User: The target is a DUF2277 domain-containing protein from Nocardia: MCSDITRLRGLEPAATEQEIYAAALQYVRKVGGVSGLSTTTKAAVDKAVATIAAATTTLLAELPDHPAADGVEPPLRRNRVREVVTD

The starting design is a 94-residue minibinder: SKELKKILKIGYKLAKKKTKKFSPDLRDELALIIANEAFDMALYGEDEDKYWVYIVYALMKKGKLASDEAIKLAEKVLKEVYKVLKKEVKKLLQ

Backbone model:
């Protein structure tokens, strides 16, 4: 099962370029049925991801501010591994 | 728990070893992401896609890899670390 794409609107701090890219790539892989990149699919995937990431950036900038739902965060906003290895 | 923290440390150290060709800062970032995802896959059976895309981004932007190279390397290293952590989780659950 593909992981859910996390809502990015209203995050504090605002969604990062990395989080937007990750959402775009997750979408393209799921819809396109592309698990890996071949020479023949690479160009189409790269173009789609760039286009969707740019559109998502614009969308988030144009939507009114709206606080994110409690308890829903993109991956890596908290990293339990860092806590373990720094102690 | 103490045992789960040990497994996370194993994943982190292994991921750093598997990414030794990159700068220290990038290796640390990659190891944190890879260990976290491999642990969730091993313990909870979660899908690899959750953090995999973040590994790819870091490899492309900071590691200067082409997208296909980044995807291949991300999948390879994550699978290698997962296999080790899966064995460690099985030992814990026996």
């Amino acid at each position: 099962m593909c992981s859910d794409i996390t809502r990015l609107r209203g995050l504090e701090p605002a969604a990062t370029e990395q989080e937007i890219y990750a959402a775009a790539l997750q979408y393209v892989r799921k819809v396109g049925g592309v698990s890996g990149l071949s020479t023949t699919t690479k160009a189409a995937v790269d173009k789609a991801v760039a286009t969707i990431a740019a559109a998502t950036t614009t969308l988030l900038a144009e939507l009114p501010d709206h606080p994110a739902a409690d308890g829903v965060e993109p991956p890596l906003r908290r990293n339990r591994v860092r806590e373990v290895v720094t102690d | 728990s103490k045992e789960l923290k040990k497994i996370l440390k194993i994943g982190y150290k292994l991921a750093k070893k598997k990414t030794k060709k990159f700068s220290p800062d990038l290796r640390d970032e990659l190891a944190l992401i890879i260990a976290n995802e491999a642990f969730d896959m091993a313990l909870y059976g979660e899908d690899e896609d959750k953090y995999w895309v973040y590994i790819v981004y870091a490899l492309m932007k900071k590691g200067k890899l082409a997208s296909d190279e980044a995807i291949k390397l991300a999948e390879k290293v994550l699978k290698e670390v997962y296999k080790v952590l899966k064995k460690e989780v099985k030992k814990l659950l026996q």

Where do they meet?

Reply: Binder helices 1 and 2 hold the target's C-terminal stretch, from Leu76 to Val85. Helix 3 lies along the target helix spanning Glu17 to Arg29, and helix 4 reaches target Leu37, Lys42 and Asp46. All structures and outcomes here are computed predictions, with none measured experimentally.

User: What does the binder replacement p.Ser67Val do?

Reply: With p.Ser67Val, the mutant ranks far worse than the start, which remains the reference, meaning the best design so far. Ser67 in helix 4 hydrogen-bonds to target Asp46. Valine has no hydroxyl to offer that carboxylate, a plausible cause, although the mutant cannot be placed reliably.

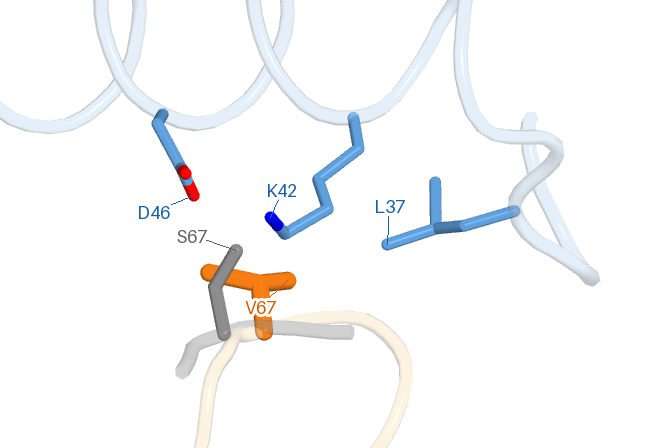
Binder p.Ser67Val, old side chain gray and new orange, with target Leu37, Lys42 and Asp46 in blue. The close-ups each come from a single predicted structure, whose polar contacts are dashed; only those that persist from model to model count as bonds in the text.

User: And p.Trp52Val?

Reply: Predicted binding is greatly improved by p.Trp52Val, and this mutant becomes the reference. The helix 3 tryptophan rests against target Leu25 and Arg29, whereas valine only grazes Arg29. Elsewhere, binder Leu8 gains target Val81, and binder Glu29 pairs with target Arg82. Removing the bulky ring may let the partners settle together better.

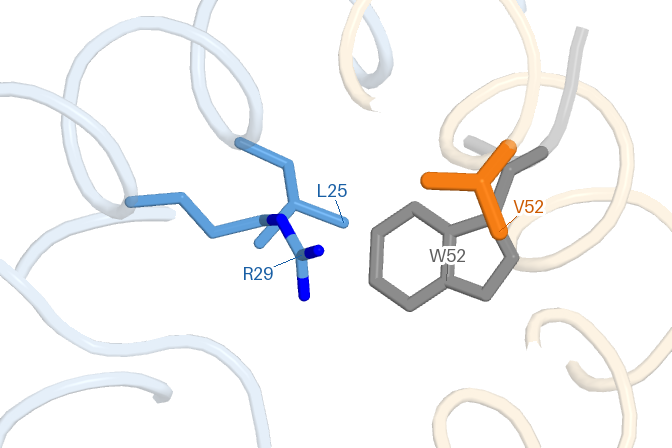
Binder p.Trp52Val beside target Leu25 and Arg29.

User: What about p.Leu8Asp?

Reply: The p.Leu8Asp mutant is predicted to bind far worse. Leu8 in helix 1 nestles against target Arg80, Val81 and Val84, while aspartate just brushes Val84. A short, charged side chain probably suits this greasy patch poorly.

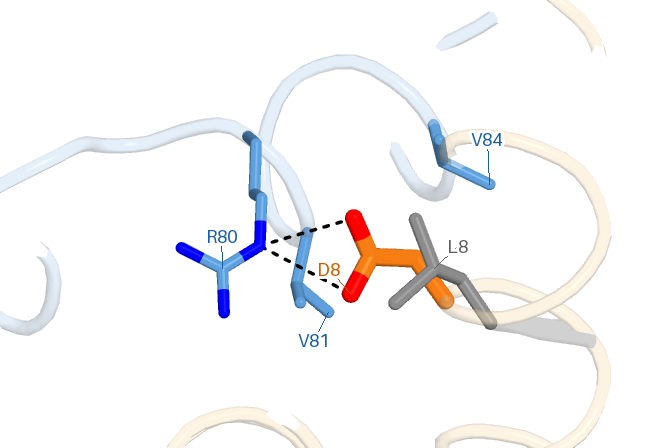
Binder p.Leu8Asp with target Arg80, Val81 and Val84.

User: How does p.Lys50Ser fare?

Reply: It ranks far worse. Lys50 in helix 3 only skims target Asp4, Thr6 and Gln26. Serine makes a hydrogen bond to Gln26, but binder Tyr54 loses its packing against target Gln18 and Glu19. That loss, or removing a positive charge near Asp4, may outweigh the new bond.

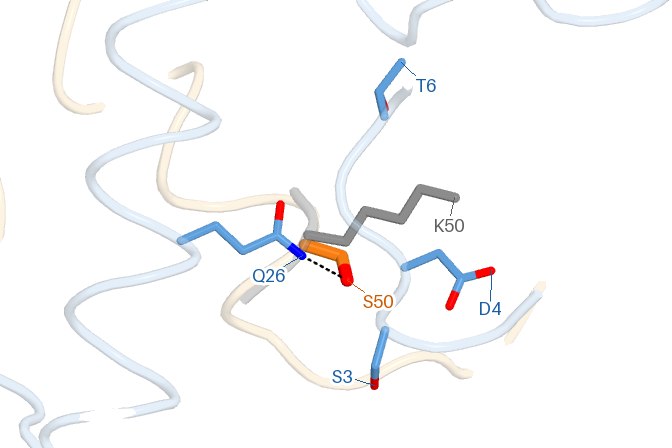
Binder p.Lys50Ser with target Asp4, Thr6 and Gln26.

User: And p.Lys50Ile?

Reply: Predicted binding is sharply reduced with p.Lys50Ile too. Isoleucine trades lysine's light contacts for packing against target Ser3, and binder Tyr54 again loses packing with target Gln18. Since polar and hydrophobic substitutes both fall short, lysine's charge or reach seems to matter.

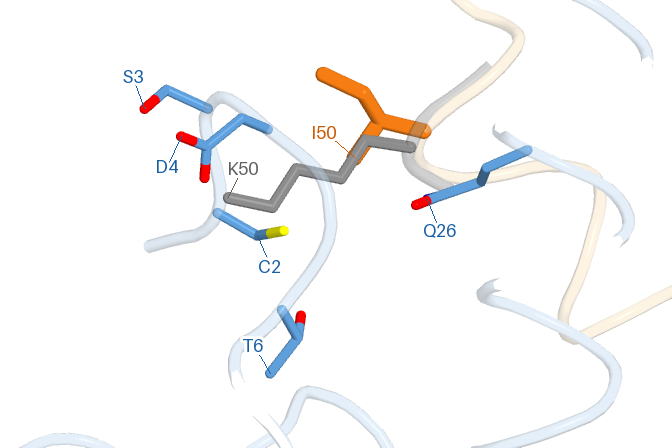
Binder p.Lys50Ile with target Ser3, Asp4 and Gln26.

User: What happens with p.Tyr54Leu?

Reply: The p.Tyr54Leu mutant ranks worse. At this helix 3 position, leucine still meets target Gln18, Ala22, Pro75 and Leu76, but loses the Glu19 contact and a backbone hydrogen bond with Gln18. Tyrosine's larger, polar-tipped ring probably fits better between the target's helix and loop.

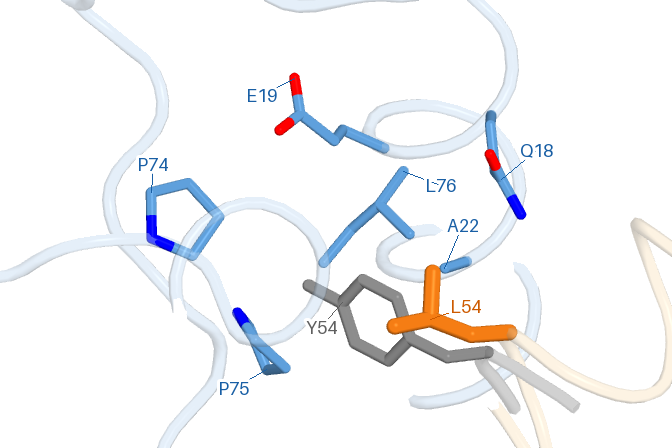
Binder p.Tyr54Leu among target Gln18, Glu19, Ala22, Pro75 and Leu76.

User: What about p.Glu37Ala with p.Asp40Asn?

Reply: Together they are predicted to bind better, and both enter the reference. In helix 2, Glu37 touches target Leu76, while alanine has no lasting contact. Asp40 lacks a steady partner in the outgoing reference, whereas asparagine hydrogen-bonds to target Asn79. Binder Asn36 also gains bonds to Asn79 and the target's Arg78 backbone. This polar network may help, but neither replacement can be credited alone.

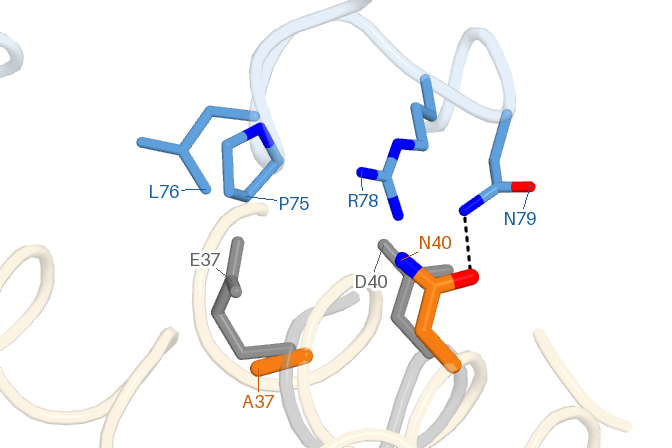
Binder p.Glu37Ala and p.Asp40Asn with target Leu76, Arg78 and Asn79.

User: And p.Leu32Ser with p.Val53Gly?

Reply: Predicted binding is essentially unchanged, so the reference stays. In helix 2, Ser32 keeps leucine's contact with target Val81, gives up Arg82 and hydrogen-bonds to Asn79. In helix 3, Val53 sits against target Ala22, Leu25 and Gln26, a surface glycine hardly reaches. The replacements could be individually harmless or could offset each other.

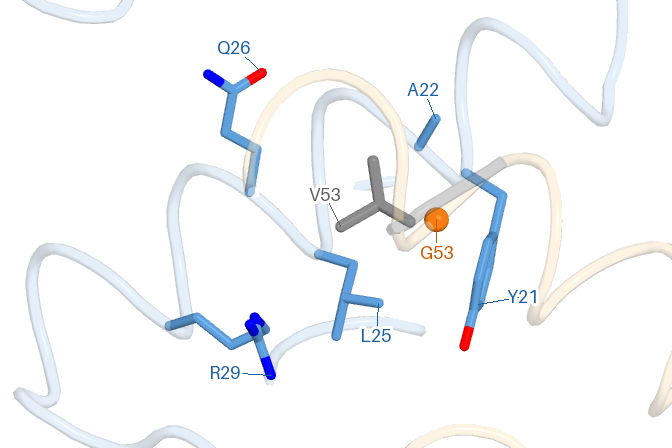
Binder p.Val53Gly facing target Ala22, Leu25 and Gln26.

User: How about p.Asn40Asp with p.Lys50Tyr?

Reply: This pair ranks worse. Binder position 40 swaps its hydrogen bond to target Asn79 for a salt bridge to Arg80. Tyr50 keeps lysine's contact with target Pro75, loses Ser3, bonds to Thr6 and removes a like charge near Arg78. Much of that looks favorable, but binder Asn36 loses its bonds to the target loop. Either replacement could be responsible.

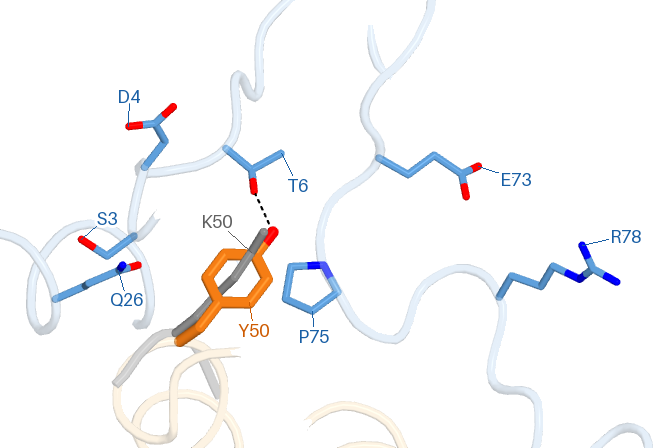
Binder p.Lys50Tyr with target Ser3, Thr6, Pro75 and Arg78.

User: What do p.Tyr57Glu and p.Asp68Glu do together?

Reply: They greatly reduce predicted binding. Tyr57 in helix 3 hydrogen-bonds to target Glu17 and lies against Gln18 and Tyr21, while Asp68 in helix 4 touches target Lys42. The mutant has no dependable modelled arrangement. Exchanging a ring for a negative charge beside Glu17 is a plausible problem, though the pair does not isolate it.

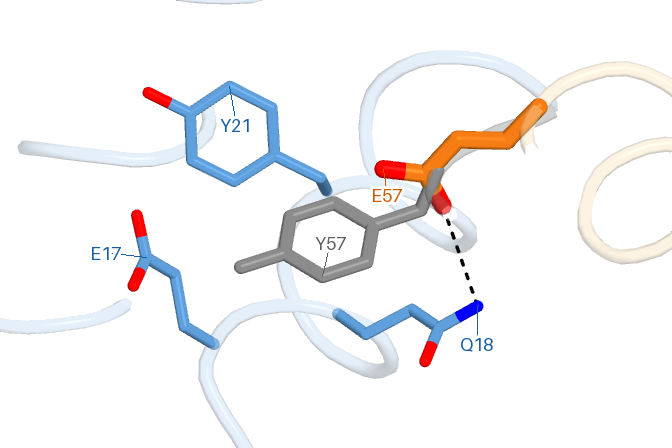
Binder p.Tyr57Glu with target Glu17, Gln18 and Tyr21.

User: And p.Tyr57Ile?

Reply: On its own, p.Tyr57Ile ranks far worse. Isoleucine contacts target Gln18, Tyr21 and Ala22, but loses both the packing and the hydrogen bond with Glu17. Hydrophobic contact apparently cannot replace tyrosine's reach and hydroxyl.

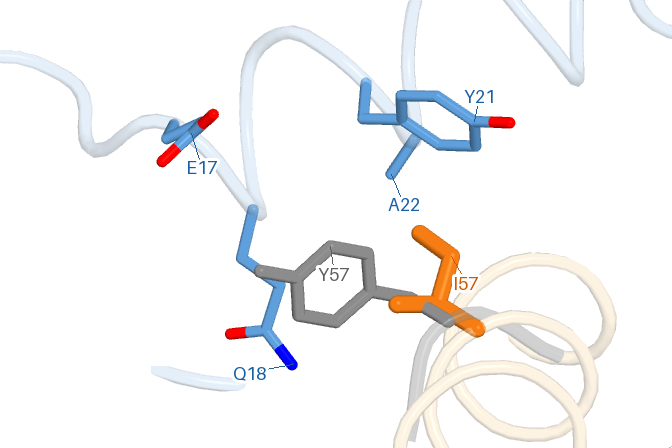
Binder p.Tyr57Ile with target Glu17, Gln18, Tyr21 and Ala22.

User: What about p.Lys6Glu?

Reply: The p.Lys6Glu mutant ranks about the same and is not carried forward. Neither side chain at this helix 1 position steadily touches the target, which probably explains why reversing the charge is tolerated.

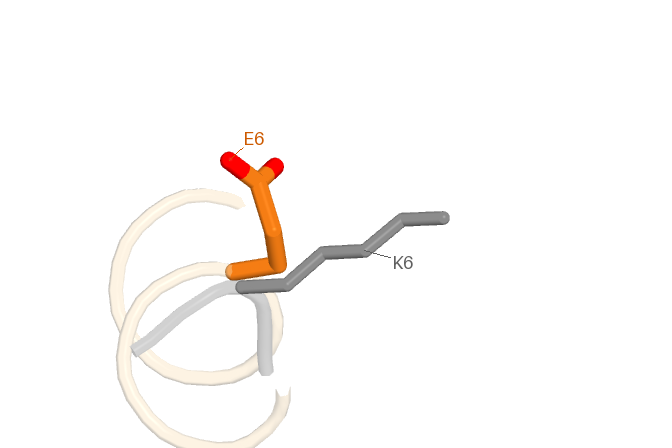
Binder p.Lys6Glu, with no target residue near enough to draw.

User: How does p.Asn36Asp fare?

Reply: Predicted binding is improved, making the p.Asn36Asp mutant the reference. Asparagine in helix 2 bonds to target Asn79 and the Arg78 backbone and touches Val81; aspartate instead rests against Leu76 and Asn79. Binder Asn40 loses its bond to Asn79 too. However, binder Tyr12 and Ala35 gain target Val81, and binder Leu32 gains a backbone hydrogen bond with Asn79. The benefit may come from this rearrangement.

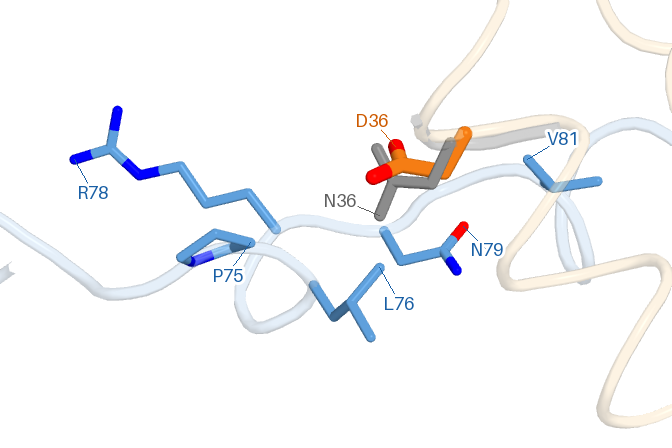
Binder p.Asn36Asp with target Leu76, Arg78, Asn79 and Val81.

User: And p.Ile33Trp?

Reply: With p.Ile33Trp, the design is predicted to bind worse. Tryptophan in helix 2 retains isoleucine's contact with target Leu76 and adds Gln18, so the contacts do not explain the decline.

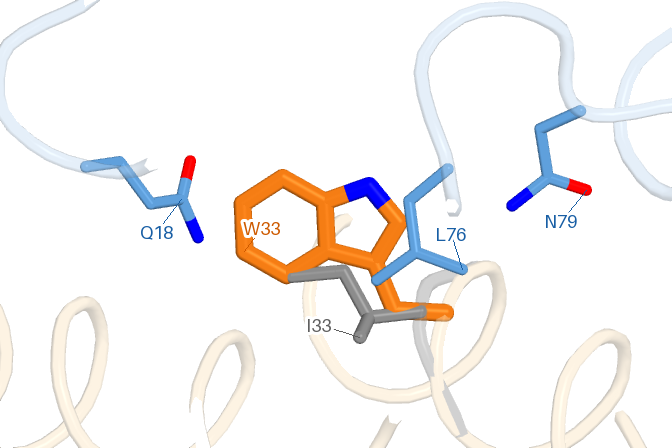
Binder p.Ile33Trp near target Gln18, Leu76 and Asn79.

User: What does p.Val53Gly do alone?

Reply: It leaves predicted binding about unchanged, and the reference keeps valine. Packing against target Ala22, Leu25 and Gln26 gives way to faint contact with Tyr21, Ala22 and Leu25. As in the earlier pair, this side chain seems dispensable despite lying in the interface.

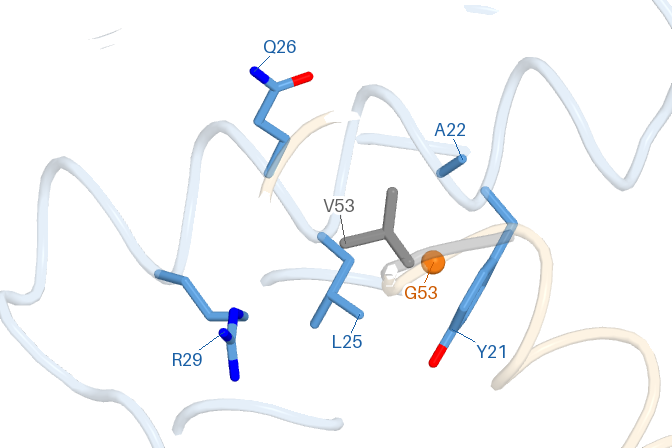
Binder p.Val53Gly with target Tyr21, Ala22, Leu25 and Gln26.

User: How about p.Asp36Ile?

Reply: The p.Asp36Ile mutant ranks worse. Isoleucine touches target Val81 instead of Leu76 and Asn79, and the contacts that binder Tyr12, Leu32 and Ala35 gain with aspartate disappear. This supports the idea that a small polar residue here helps its neighbors engage.

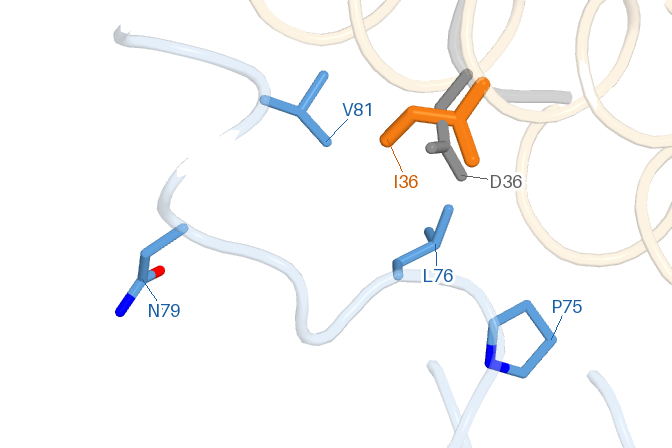
Binder p.Asp36Ile with target Leu76, Asn79 and Val81.

User: And p.Tyr54Arg with p.Ser67Glu?

Reply: That combination is predicted to bind far worse. Its placement is too uncertain to describe new contacts. Arginine removes the ring lying between target Ala22, Pro75 and Leu76, and glutamate puts an acid where serine bonds to target Asp46. Either could be costly.

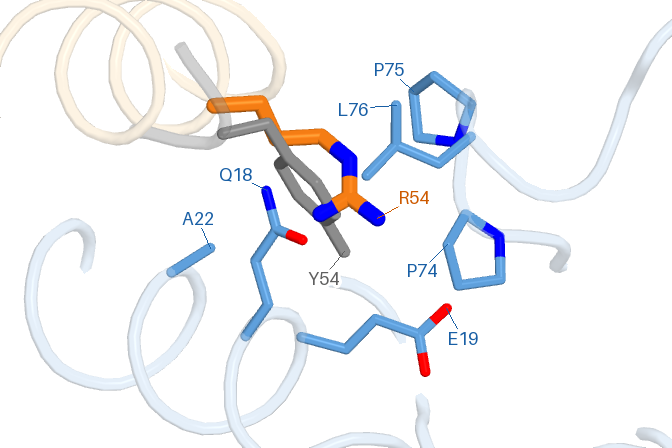
Binder p.Tyr54Arg among target Gln18, Ala22, Pro75 and Leu76.

User: What happens with p.Ser67Tyr?

Reply: Predicted binding is greatly reduced by p.Ser67Tyr. Tyrosine leans on target Leu25 and Leu37 but lacks serine's bond to Asp46. Taken with the valine mutant, this suggests that the position needs a hydroxyl on a short side chain.

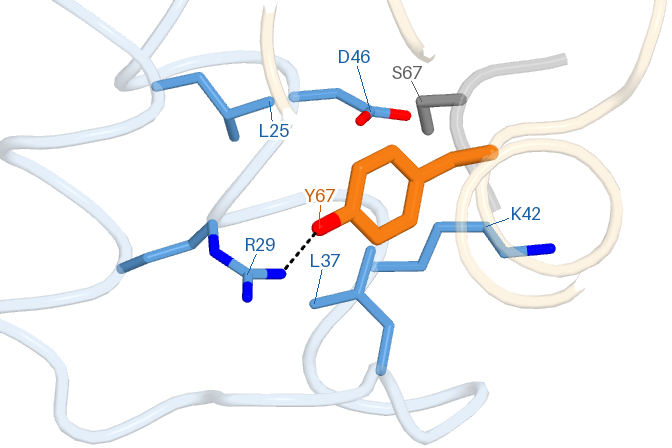
Binder p.Ser67Tyr with target Leu25, Leu37 and Asp46.

User: What about p.Tyr57Leu with p.Asp68Tyr?

Reply: This mutant ranks far worse. Leu57 touches target Tyr21, Ala22 and Leu25, abandoning Glu17 and Gln18, and binder Lys61 loses its salt bridge to Glu17. Tyr68 keeps aspartate's contacts with target Leu37 and Lys42 and adds Thr39. Losing the hold on Glu17 would fit the other Tyr57 mutants, although position 68 may contribute.

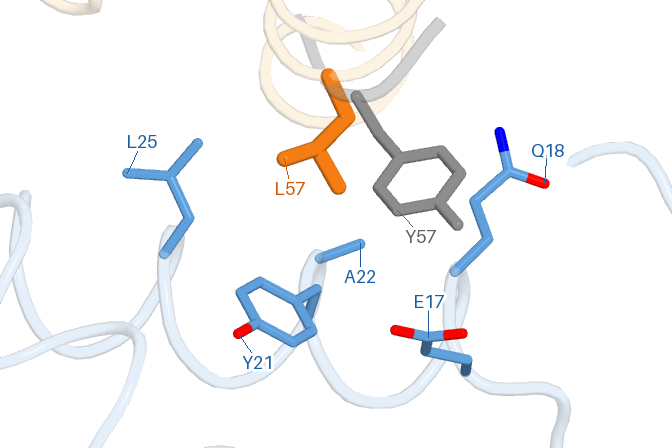
Binder p.Tyr57Leu with target Glu17, Gln18, Tyr21, Ala22 and Leu25.

User: Which design ranks best overall?

Reply: The one carrying p.Asn36Asp, p.Glu37Ala, p.Asp40Asn and p.Trp52Val ranks far better than the start and has a confidently predicted interface. Its sequence is: SKELKKILKIGYKLAKKKTKKFSPDLRDELALIIADAAFNMALYGEDEDKYVVYIVYALMKKGKLASDEAIKLAEKVLKEVYKVLKKEVKKLLQ

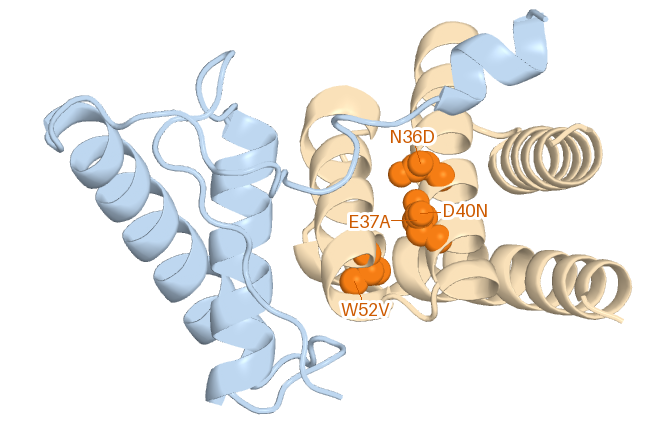
The final complex, with the target pale blue, the binder pale orange and side chains differing from the start as orange spheres.

User: What does this target want from a binder?

Reply: The predictions favor tyrosine at binder position 54, bridging target Gln18 and the Pro75 loop, and at 57, reaching target Glu17. They also favor a small hydrogen-bond donor, serine, at 67 facing target Asp46, hydrophobic leucine at 8 against target Val84, and lysine at 50. Valine is preferred to tryptophan at binder position 52, aspartate leads the residues tried at 36, and Ala37 with Asn40 is favored as a pair.

Binder positions 6 and 53 tolerate the replacements tried. The predictions argue against an acid at 8, tryptophan at 33, isoleucine at 36, larger residues at 67 and aliphatic substitutes for either tyrosine. Extra contact alone is a poor guide, since a side chain can touch more of this target while the design ranks worse.